The target is N-acetylglutamate synthase.

Target sequence: MSRSLDGLVLAPVADQAPGQVGTRTRFTYHERDGEVWAEYAGGDVVRGHLVGTREGDRLDFRYVQLKQDGTTSSGHCVSAVVVLSDGRVRLEESWEWESQTGSGTSVVEQVTEHSP

Starting minibinder sequence: MDEEELRRAFLEVAREMGVPEELAERVFKEFMNSYHPMAGYTEEELREYMRAVIRRYLERLRRQ

Modelled complex:
């Protein structure tokens, strides 16, 4: 079953290990009729936006962000939507800068609003 | 930072930690497979993250 991203908040998993110093960047996702977008900010990113499409469990989007020094950077990302055994959403991302050289992978997971 | 700038910074951090360059290059690949381009790391946060990646990799090697 396809899980809607609308209203979900996700955070990078690489920065969630106990005792790690990391960013507090969070992505607020929205989804409607195969359209996907999100807002984010944190650290050197003053304001970030992504927009794209969803087909099944595959996202294809571009992101653009304003940095603290007043410059912008942008890229392209293809993500796989995975539903974890506890019902949380995980996005497995293959990203590529378009404003500069570089590509890689990353993972974000849904953050729970309340602890049980 | 673009990939080459990230690589230079990573190799510098690895050298400061006593990691041979050949090993550091392998660890850098692992770093790029977890680095999030939208997370907005400051320079200080980025260096600390690089150290953490290197530490975890070295810990895994000690268990082999």

Every structure and binding outcome here is a prediction from modelling, not a measurement.

## Mutant 1

Following p.Met38Phe, p.Ala39Gln, p.Glu48Ile and p.Ala52Thr, the binder is predicted to bind far more weakly, so the starting design remains the parent sequence. In the parent, binder loop residue Met38 rests against target Phe27, Tyr40 and Tyr63, while the backbone of Ala39 hydrogen-bonds to target Thr25. The mutant cannot be placed reliably. Larger side chains may crowd this loop, although the helix 3 mutations at 48 and 52 could contribute.

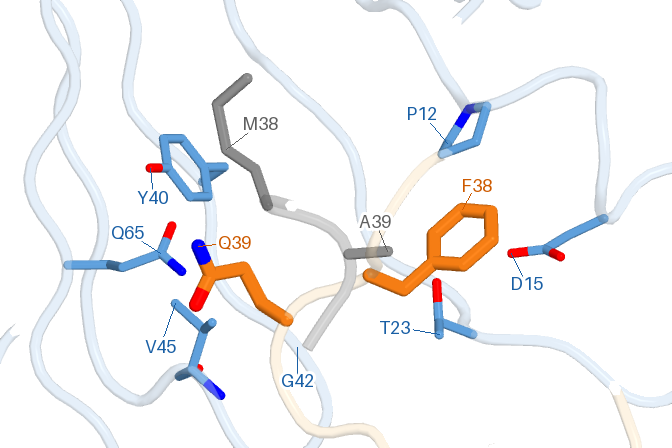
Mutations p.Met38Phe and p.Ala39Gln, overlaid on the parent's pose near target Pro12, Tyr40 and Gln65, with old side chains gray, new ones orange and target residues blue. Only one of the repeated predictions is pictured each time, with dashes for its possible hydrogen bonds; the discussion ignores those that don't recur across predictions.

## Mutant 2

In the p.Glu3Asp, p.Ala52Gly mutant, predicted recognition of the target is poorer. In binder helix 1, the shorter Asp3 still touches target Gly102 but loses the backbone hydrogen bond that Glu3 makes to target Thr101. Gly52 gives up a faint contact with target Gln20 and may loosen helix 3. Hydrogen bonds from binder Met32 and Tyr35 to target Thr105 and Trp95, respectively, also disappear. Neither mutation is kept.

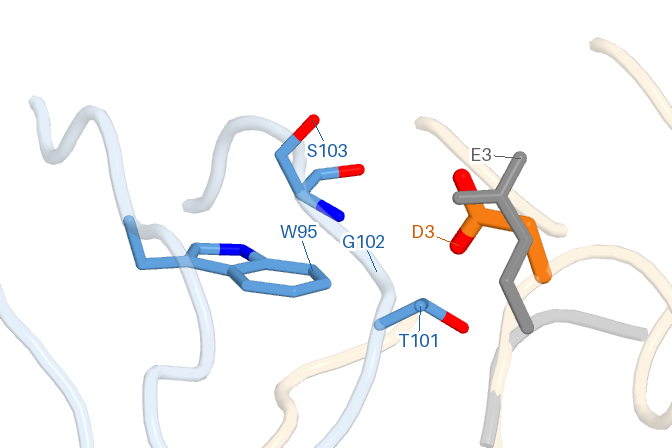
Mutation p.Glu3Asp beside target Thr101, Gly102 and Ser103.

## Mutant 3

The change is p.Ser34Thr with p.Met38Tyr, and the computed verdict is strongly destabilizing for binding. Binder Ser34, at the end of helix 2, only grazes target Thr105 and Ser106, whereas Met38 lies among the target's aromatic rings. No dependable complex emerges, and the pair is dropped. A rigid tyrosine may fit poorly where flexible methionine can adapt.

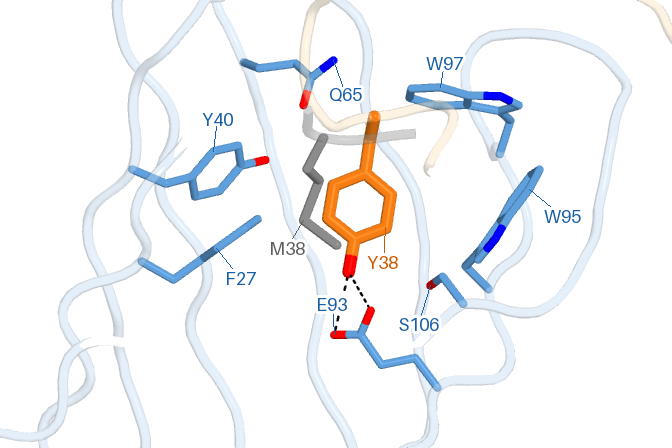
Mutation p.Met38Tyr with target Phe27, Tyr40 and Trp95.

## Mutant 4

Following p.Pro37Phe and p.Gly40Leu, binding is expected to be much weaker, and the parent sequence stands. Binder Pro37 sits against target Trp95 and Trp97 and hydrogen-bonds through its backbone to target Gln65. Binder Gly40 pairs backbone to backbone with target Asp44. The new contacts are uncertain, but proline's rigidity and glycine's freedom may together shape this loop.

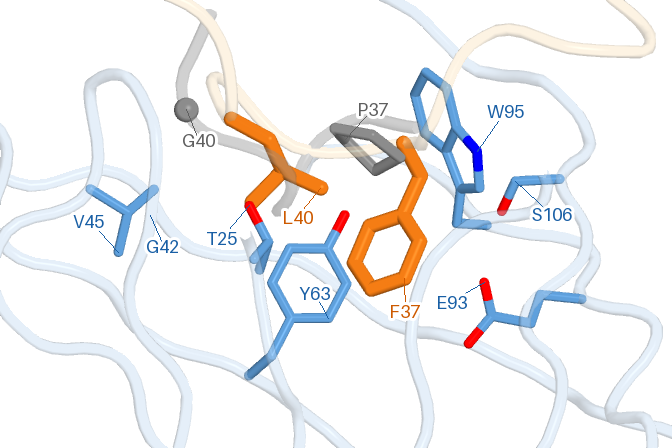
Mutations p.Pro37Phe and p.Gly40Leu near target Val45, Tyr63 and Trp95.

## Mutant 5

In the p.Asp2Tyr, p.Ser34Leu mutant, modelled recognition is far poorer. Asp2, near the binder's amino terminus, originally leans on target Gln100, and Ser34 skims a target strand. Both become bulkier and more hydrophobic, but with no trustworthy placement, the contacts cannot explain the size of the loss. Both mutations are discarded.

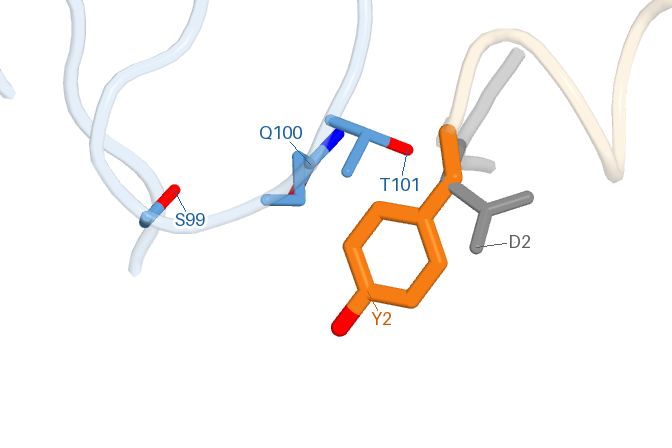
Mutation p.Asp2Tyr beside target Ser99, Gln100 and Thr101.

## Mutant 6

For p.Asn33Val with p.Glu45Met, the predicted verdict is destabilizing for binding. In binder helix 3, Met45 settles against target Val21 and Thr23, where glutamate makes little contact. In helix 2, however, Val33 loses the backbone hydrogen bond to target Thr105, and binder Met1, Glu3 and Met32 lose theirs to the target too. The added packing apparently cannot offset these losses, so the parent sequence stays.

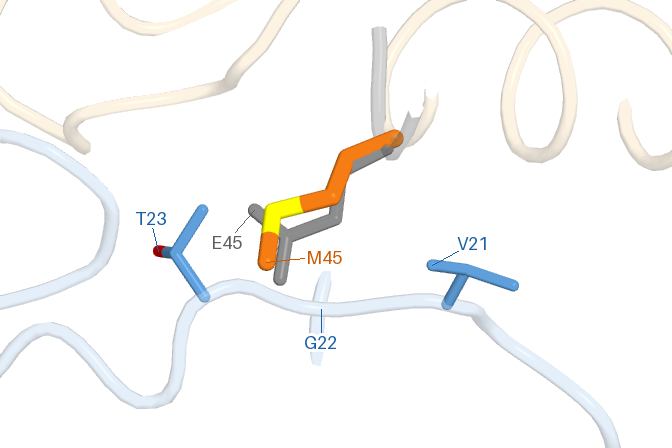
Mutation p.Glu45Met beside target Val21, Gly22 and Thr23.

## Mutant 7

Following p.Pro37Thr, p.Met38Arg, p.Glu48Val and p.Arg56Lys, predicted binding is far weaker, and the set is dropped. The parent's Pro37 and Met38 both meet aromatic target residues, while Glu48 touches target Val21 and Arg56 brushes target Gln20. The mutant's position is unresolved. Burying a charged arginine in methionine's hydrophobic site is a plausible cost.

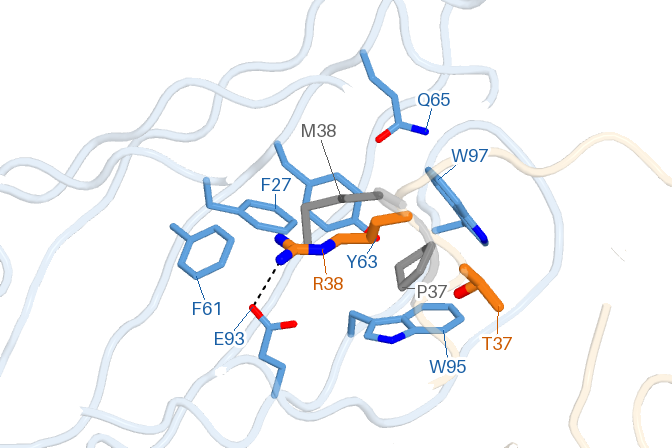
Mutations p.Pro37Thr and p.Met38Arg with target Phe27, Tyr63, Trp95 and Trp97.

## Mutant 8

In the mutant carrying p.Asn33Glu, p.Met38Gln, p.Tyr41Asn and p.Glu48Gly, computed recognition is much poorer. No reliable arrangement is found, and nothing carries forward. Glutamine resembles Met38 in size but is polar, and asparagine lacks the ring with which binder Tyr41 can cover target Thr23. Lost nonpolar surface may therefore be part of the cause.

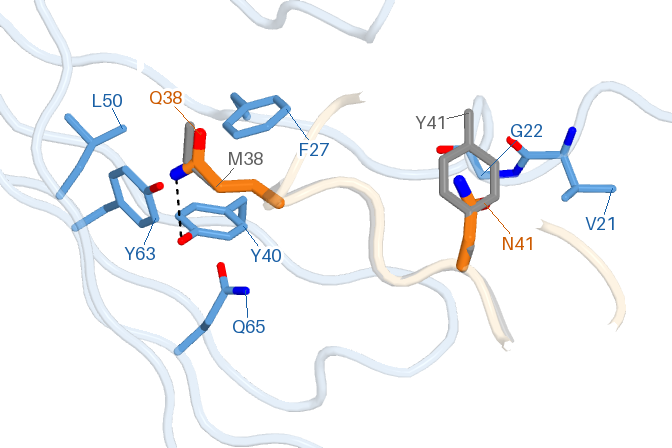
Mutations p.Met38Gln and p.Tyr41Asn near target Val21, Phe27, Tyr40 and Tyr63.

## Mutant 9

The change is p.Tyr35Thr with p.Met38Phe, and the modelled verdict is strongly destabilizing for binding. Binder Tyr35 lies against target Trp95 and hydrogen-bonds to it through the backbone. Threonine would offer that broad ring less surface, and Phe38 may have an unsuitable shape despite being hydrophobic. Neither idea can be checked without a credible complex. The parent sequence is retained.

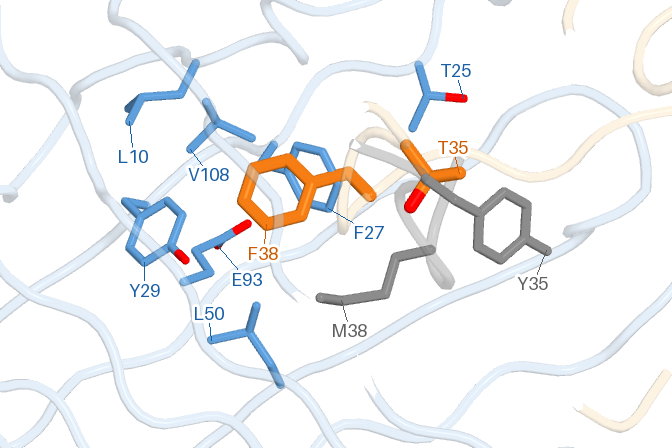
Mutations p.Tyr35Thr and p.Met38Phe, overlaid on the parent's pose near target Phe27, Leu50 and Glu93.

## Mutant 10

Following p.Asp2Asn and p.Phe10Leu, the binder is predicted to bind about as strongly as before. Asn2 touches target Gln100 just as aspartate does, suggesting that this contact needs no negative charge. Neither phenylalanine nor leucine at position 10, in helix 1, steadily engages the target. The mutations are not adopted.

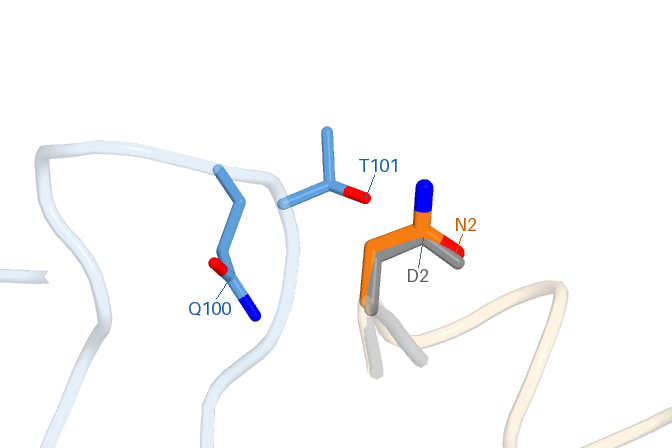
Mutation p.Asp2Asn beside target Gln100 and Thr101.

## Mutant 11

In the p.Met1Ser, p.Thr42His mutant, expected recognition is far poorer, and the parent sequence stands. Binder Met1 hydrogen-bonds to target Gln100 through its backbone, which serine could also do, and loop residue Thr42 scarcely reaches target Asp44. The mutant has no well-defined placement, and these contacts do not explain why.

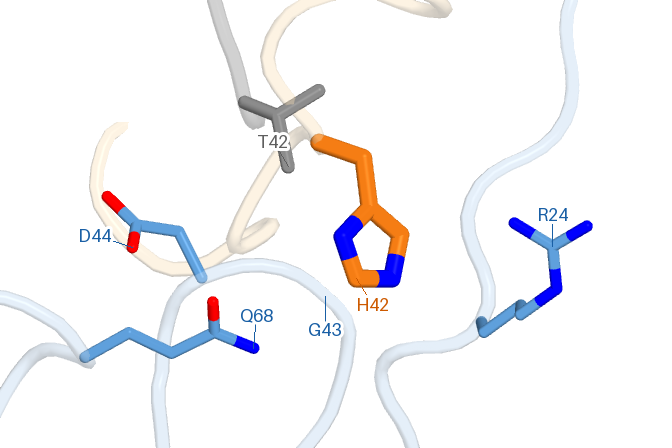
Mutation p.Thr42His near target Arg24, Gly43 and Asp44.

## Mutant 12

For p.Tyr41Arg with p.Arg56Lys, the computed verdict is strongly destabilizing for binding. Lysine preserves the charge at a binder position that only brushes target Gln20. Suspicion thus falls more on position 41, where a flexible cation replaces an aromatic residue resting on target Thr23, though the new complex is too uncertain to confirm this. Neither mutation is kept.

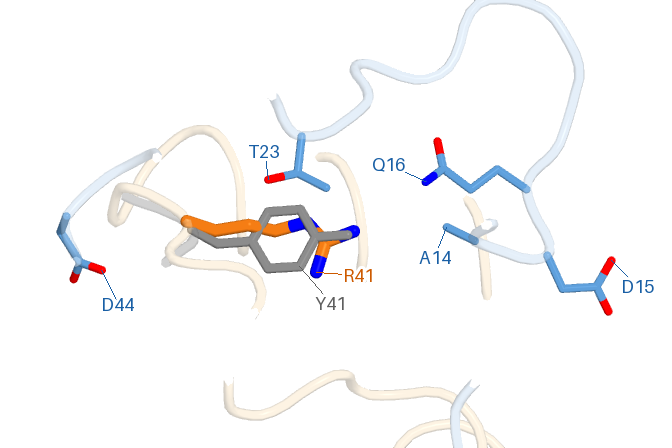
Mutation p.Tyr41Arg with target Asp15, Thr23 and Asp44.

## Mutant 13

Following p.Asn33Thr, p.His36Met, p.Gly40Arg and p.Glu48Gln, modelled binding is much weaker, leaving the parent sequence unchanged. In the binder loop, His36 contacts target Pro12, Phe27, Ser106 and Val108 and hydrogen-bonds to target Glu93. Methionine's side chain cannot donate such a bond, and Arg40 may disturb the backbone pairing with target Asp44. The mutant cannot be positioned with confidence, and no single mutation can be blamed.

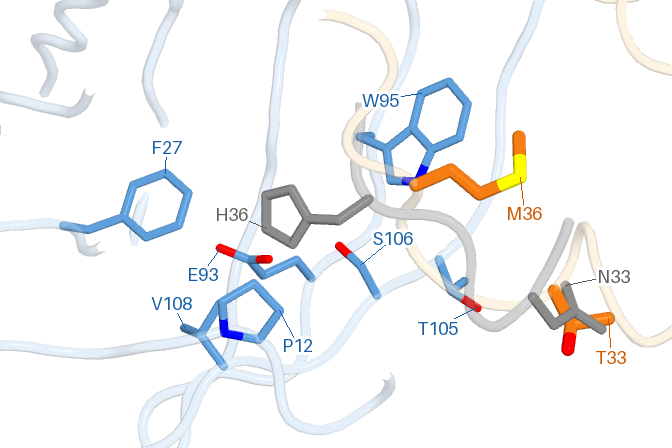
Mutations p.Asn33Thr and p.His36Met, overlaid on the parent's pose near target Glu93, Thr105 and Ser106.

## Mutant 14

In the p.Asp2Ser, p.Gly40Tyr mutant, predicted recognition is far poorer. Its contacts are unresolved, and it is set aside. Ser2 may alter the contact with target Gln100, but the recurring feature is the loss of binder Gly40. Tyrosine, like leucine and arginine, may prevent the loop from closely approaching target Asp44.

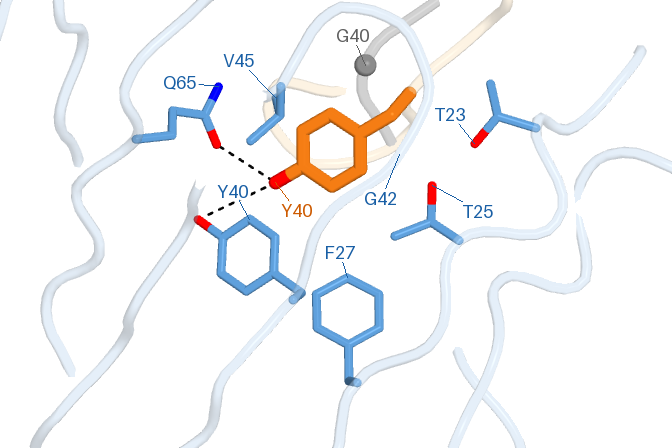
Mutation p.Gly40Tyr near target Tyr40, Gly42 and Val45.

## Mutant 15

The change is p.Ala39Leu with p.Ala52Gly, and the predicted verdict is strongly destabilizing for binding. No convincing complex forms in the model, and the parent sequence stays. Gly52 also appears in the milder mutant 2, which hints that Leu39 adds to the damage, perhaps by crowding the spot where the binder backbone bonds to target Thr25.

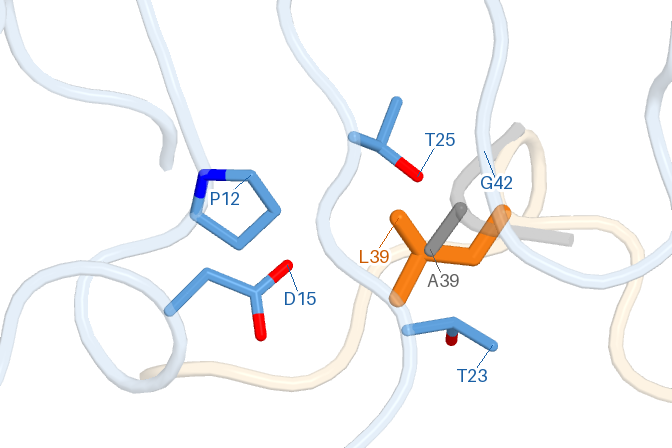
Mutation p.Ala39Leu near target Pro12, Thr23 and Thr25.

## Mutant 16

Following p.Phe10Leu and p.Glu12Arg, computed binding is about as strong as before. Neither helix 1 position makes lasting target contact before or after, which probably explains why even a charge reversal is tolerated. Binder Glu3 gains packing against target Thr101 without evident benefit, and the parent sequence is retained.

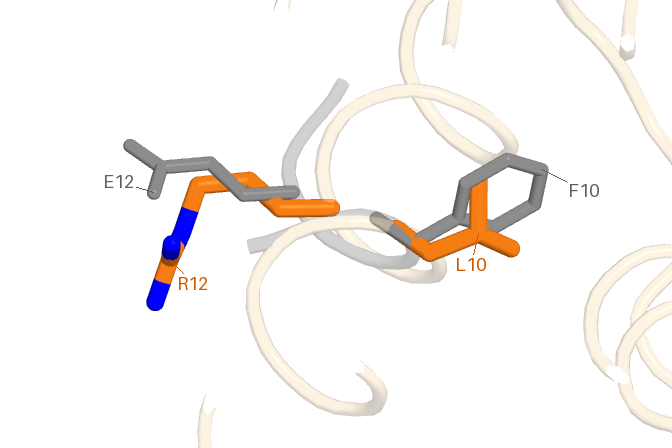
Mutations p.Phe10Leu and p.Glu12Arg, with no target residue close enough to draw.

## Mutant 17

In the p.Asn33Thr, p.His36Asn mutant, predicted recognition is better, and this becomes the parent sequence. Thr33 keeps the backbone hydrogen bond to target Thr105. The smaller Asn36 retains packing only against target Ser106 and gives up the bond to target Glu93. Elsewhere, binder Ala39, Ala52 and Arg56 now press against target Pro12, Gln20 and Gln16, respectively. A compact polar residue at 36 may let the binder settle more favorably, although neither mutation is tested alone. Thr33 also occurs in mutant 13, showing that a failed combination does not rule out each of its members.

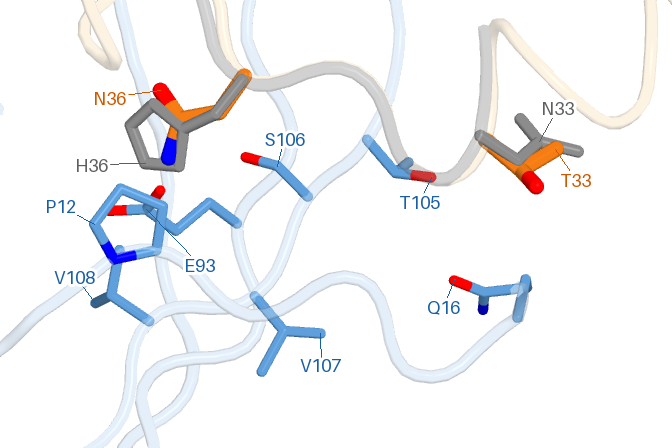
Mutations p.Asn33Thr and p.His36Asn with target Pro12, Glu93, Thr105 and Ser106.

## Mutant 18

For p.Glu12Arg, p.Glu43Arg, p.Tyr49Phe and p.Arg56Ala, the modelled verdict is stabilizing for binding relative to the new parent, and all are kept. In binder helix 3, Phe49 preserves the contact with target Ala14 and adds target Val21. Removing the hydroxyl plausibly suits this nonpolar patch. Ala56 surrenders arginine's hydrogen bond to the backbone of target Gln16 and its packing against target Gln16 and Pro18. Meanwhile, binder Ser34 gains a hydrogen bond to that glutamine, binder Tyr41 reaches target Val21, and binder Ala39 leaves target Pro12. Positions 12 and 43 still make no steady contact, and the gain cannot be assigned to one mutation.

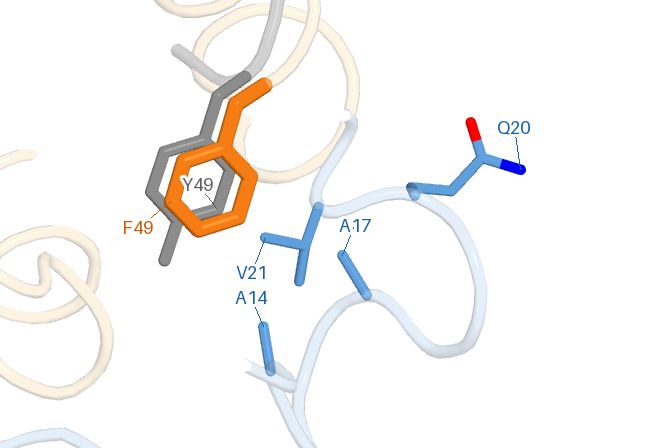
Mutation p.Tyr49Phe beside target Ala14, Ala17, Gln20 and Val21.

## The resulting design

Mutant 18 is the best design overall, predicted to bind far more strongly than the start, with a confidently modelled interface. It carries p.Glu12Arg, p.Asn33Thr, p.His36Asn, p.Glu43Arg, p.Tyr49Phe and p.Arg56Ala.

Final sequence: MDEEELRRAFLRVAREMGVPEELAERVFKEFMTSYNPMAGYTREELREFMRAVIRAYLERLRRQ

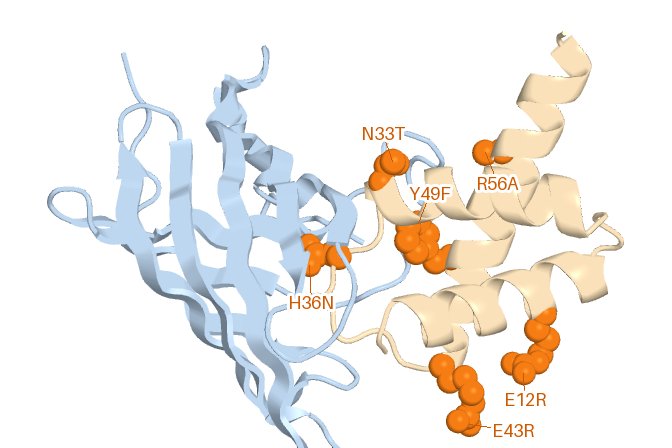
The whole final complex, with the target pale blue, the binder pale orange and side chains that differ from the start as orange spheres.

The predictions favor an interface built on binder residues 32 to 41. Tyr35 and Pro37 offer rings to the target's Trp95 and Trp97 surface, and flexible, hydrophobic Met38 fits among target Phe27, Tyr40, Phe61 and Tyr63. Small Ala39 and Gly40 supply backbone hydrogen bonds, and aromatic Tyr41 covers target Val21 and Thr23. Further backbone bonds tie binder residues 32 to 34 to target Thr105, and the amino terminus to target Gln100 and Thr101.

Around this core, the models favor Thr33 paired with compact Asn36, a small hydrogen-bonding Ser34, and nonpolar Phe49 against target Ala14 and Val21. They disfavor aromatic, polar or charged replacements for Met38, bulk at 39 or 40, glycine at 52, and loss of the rings at 35, 37 or 41. Because every mutant combines mutations, these preferences remain inferences.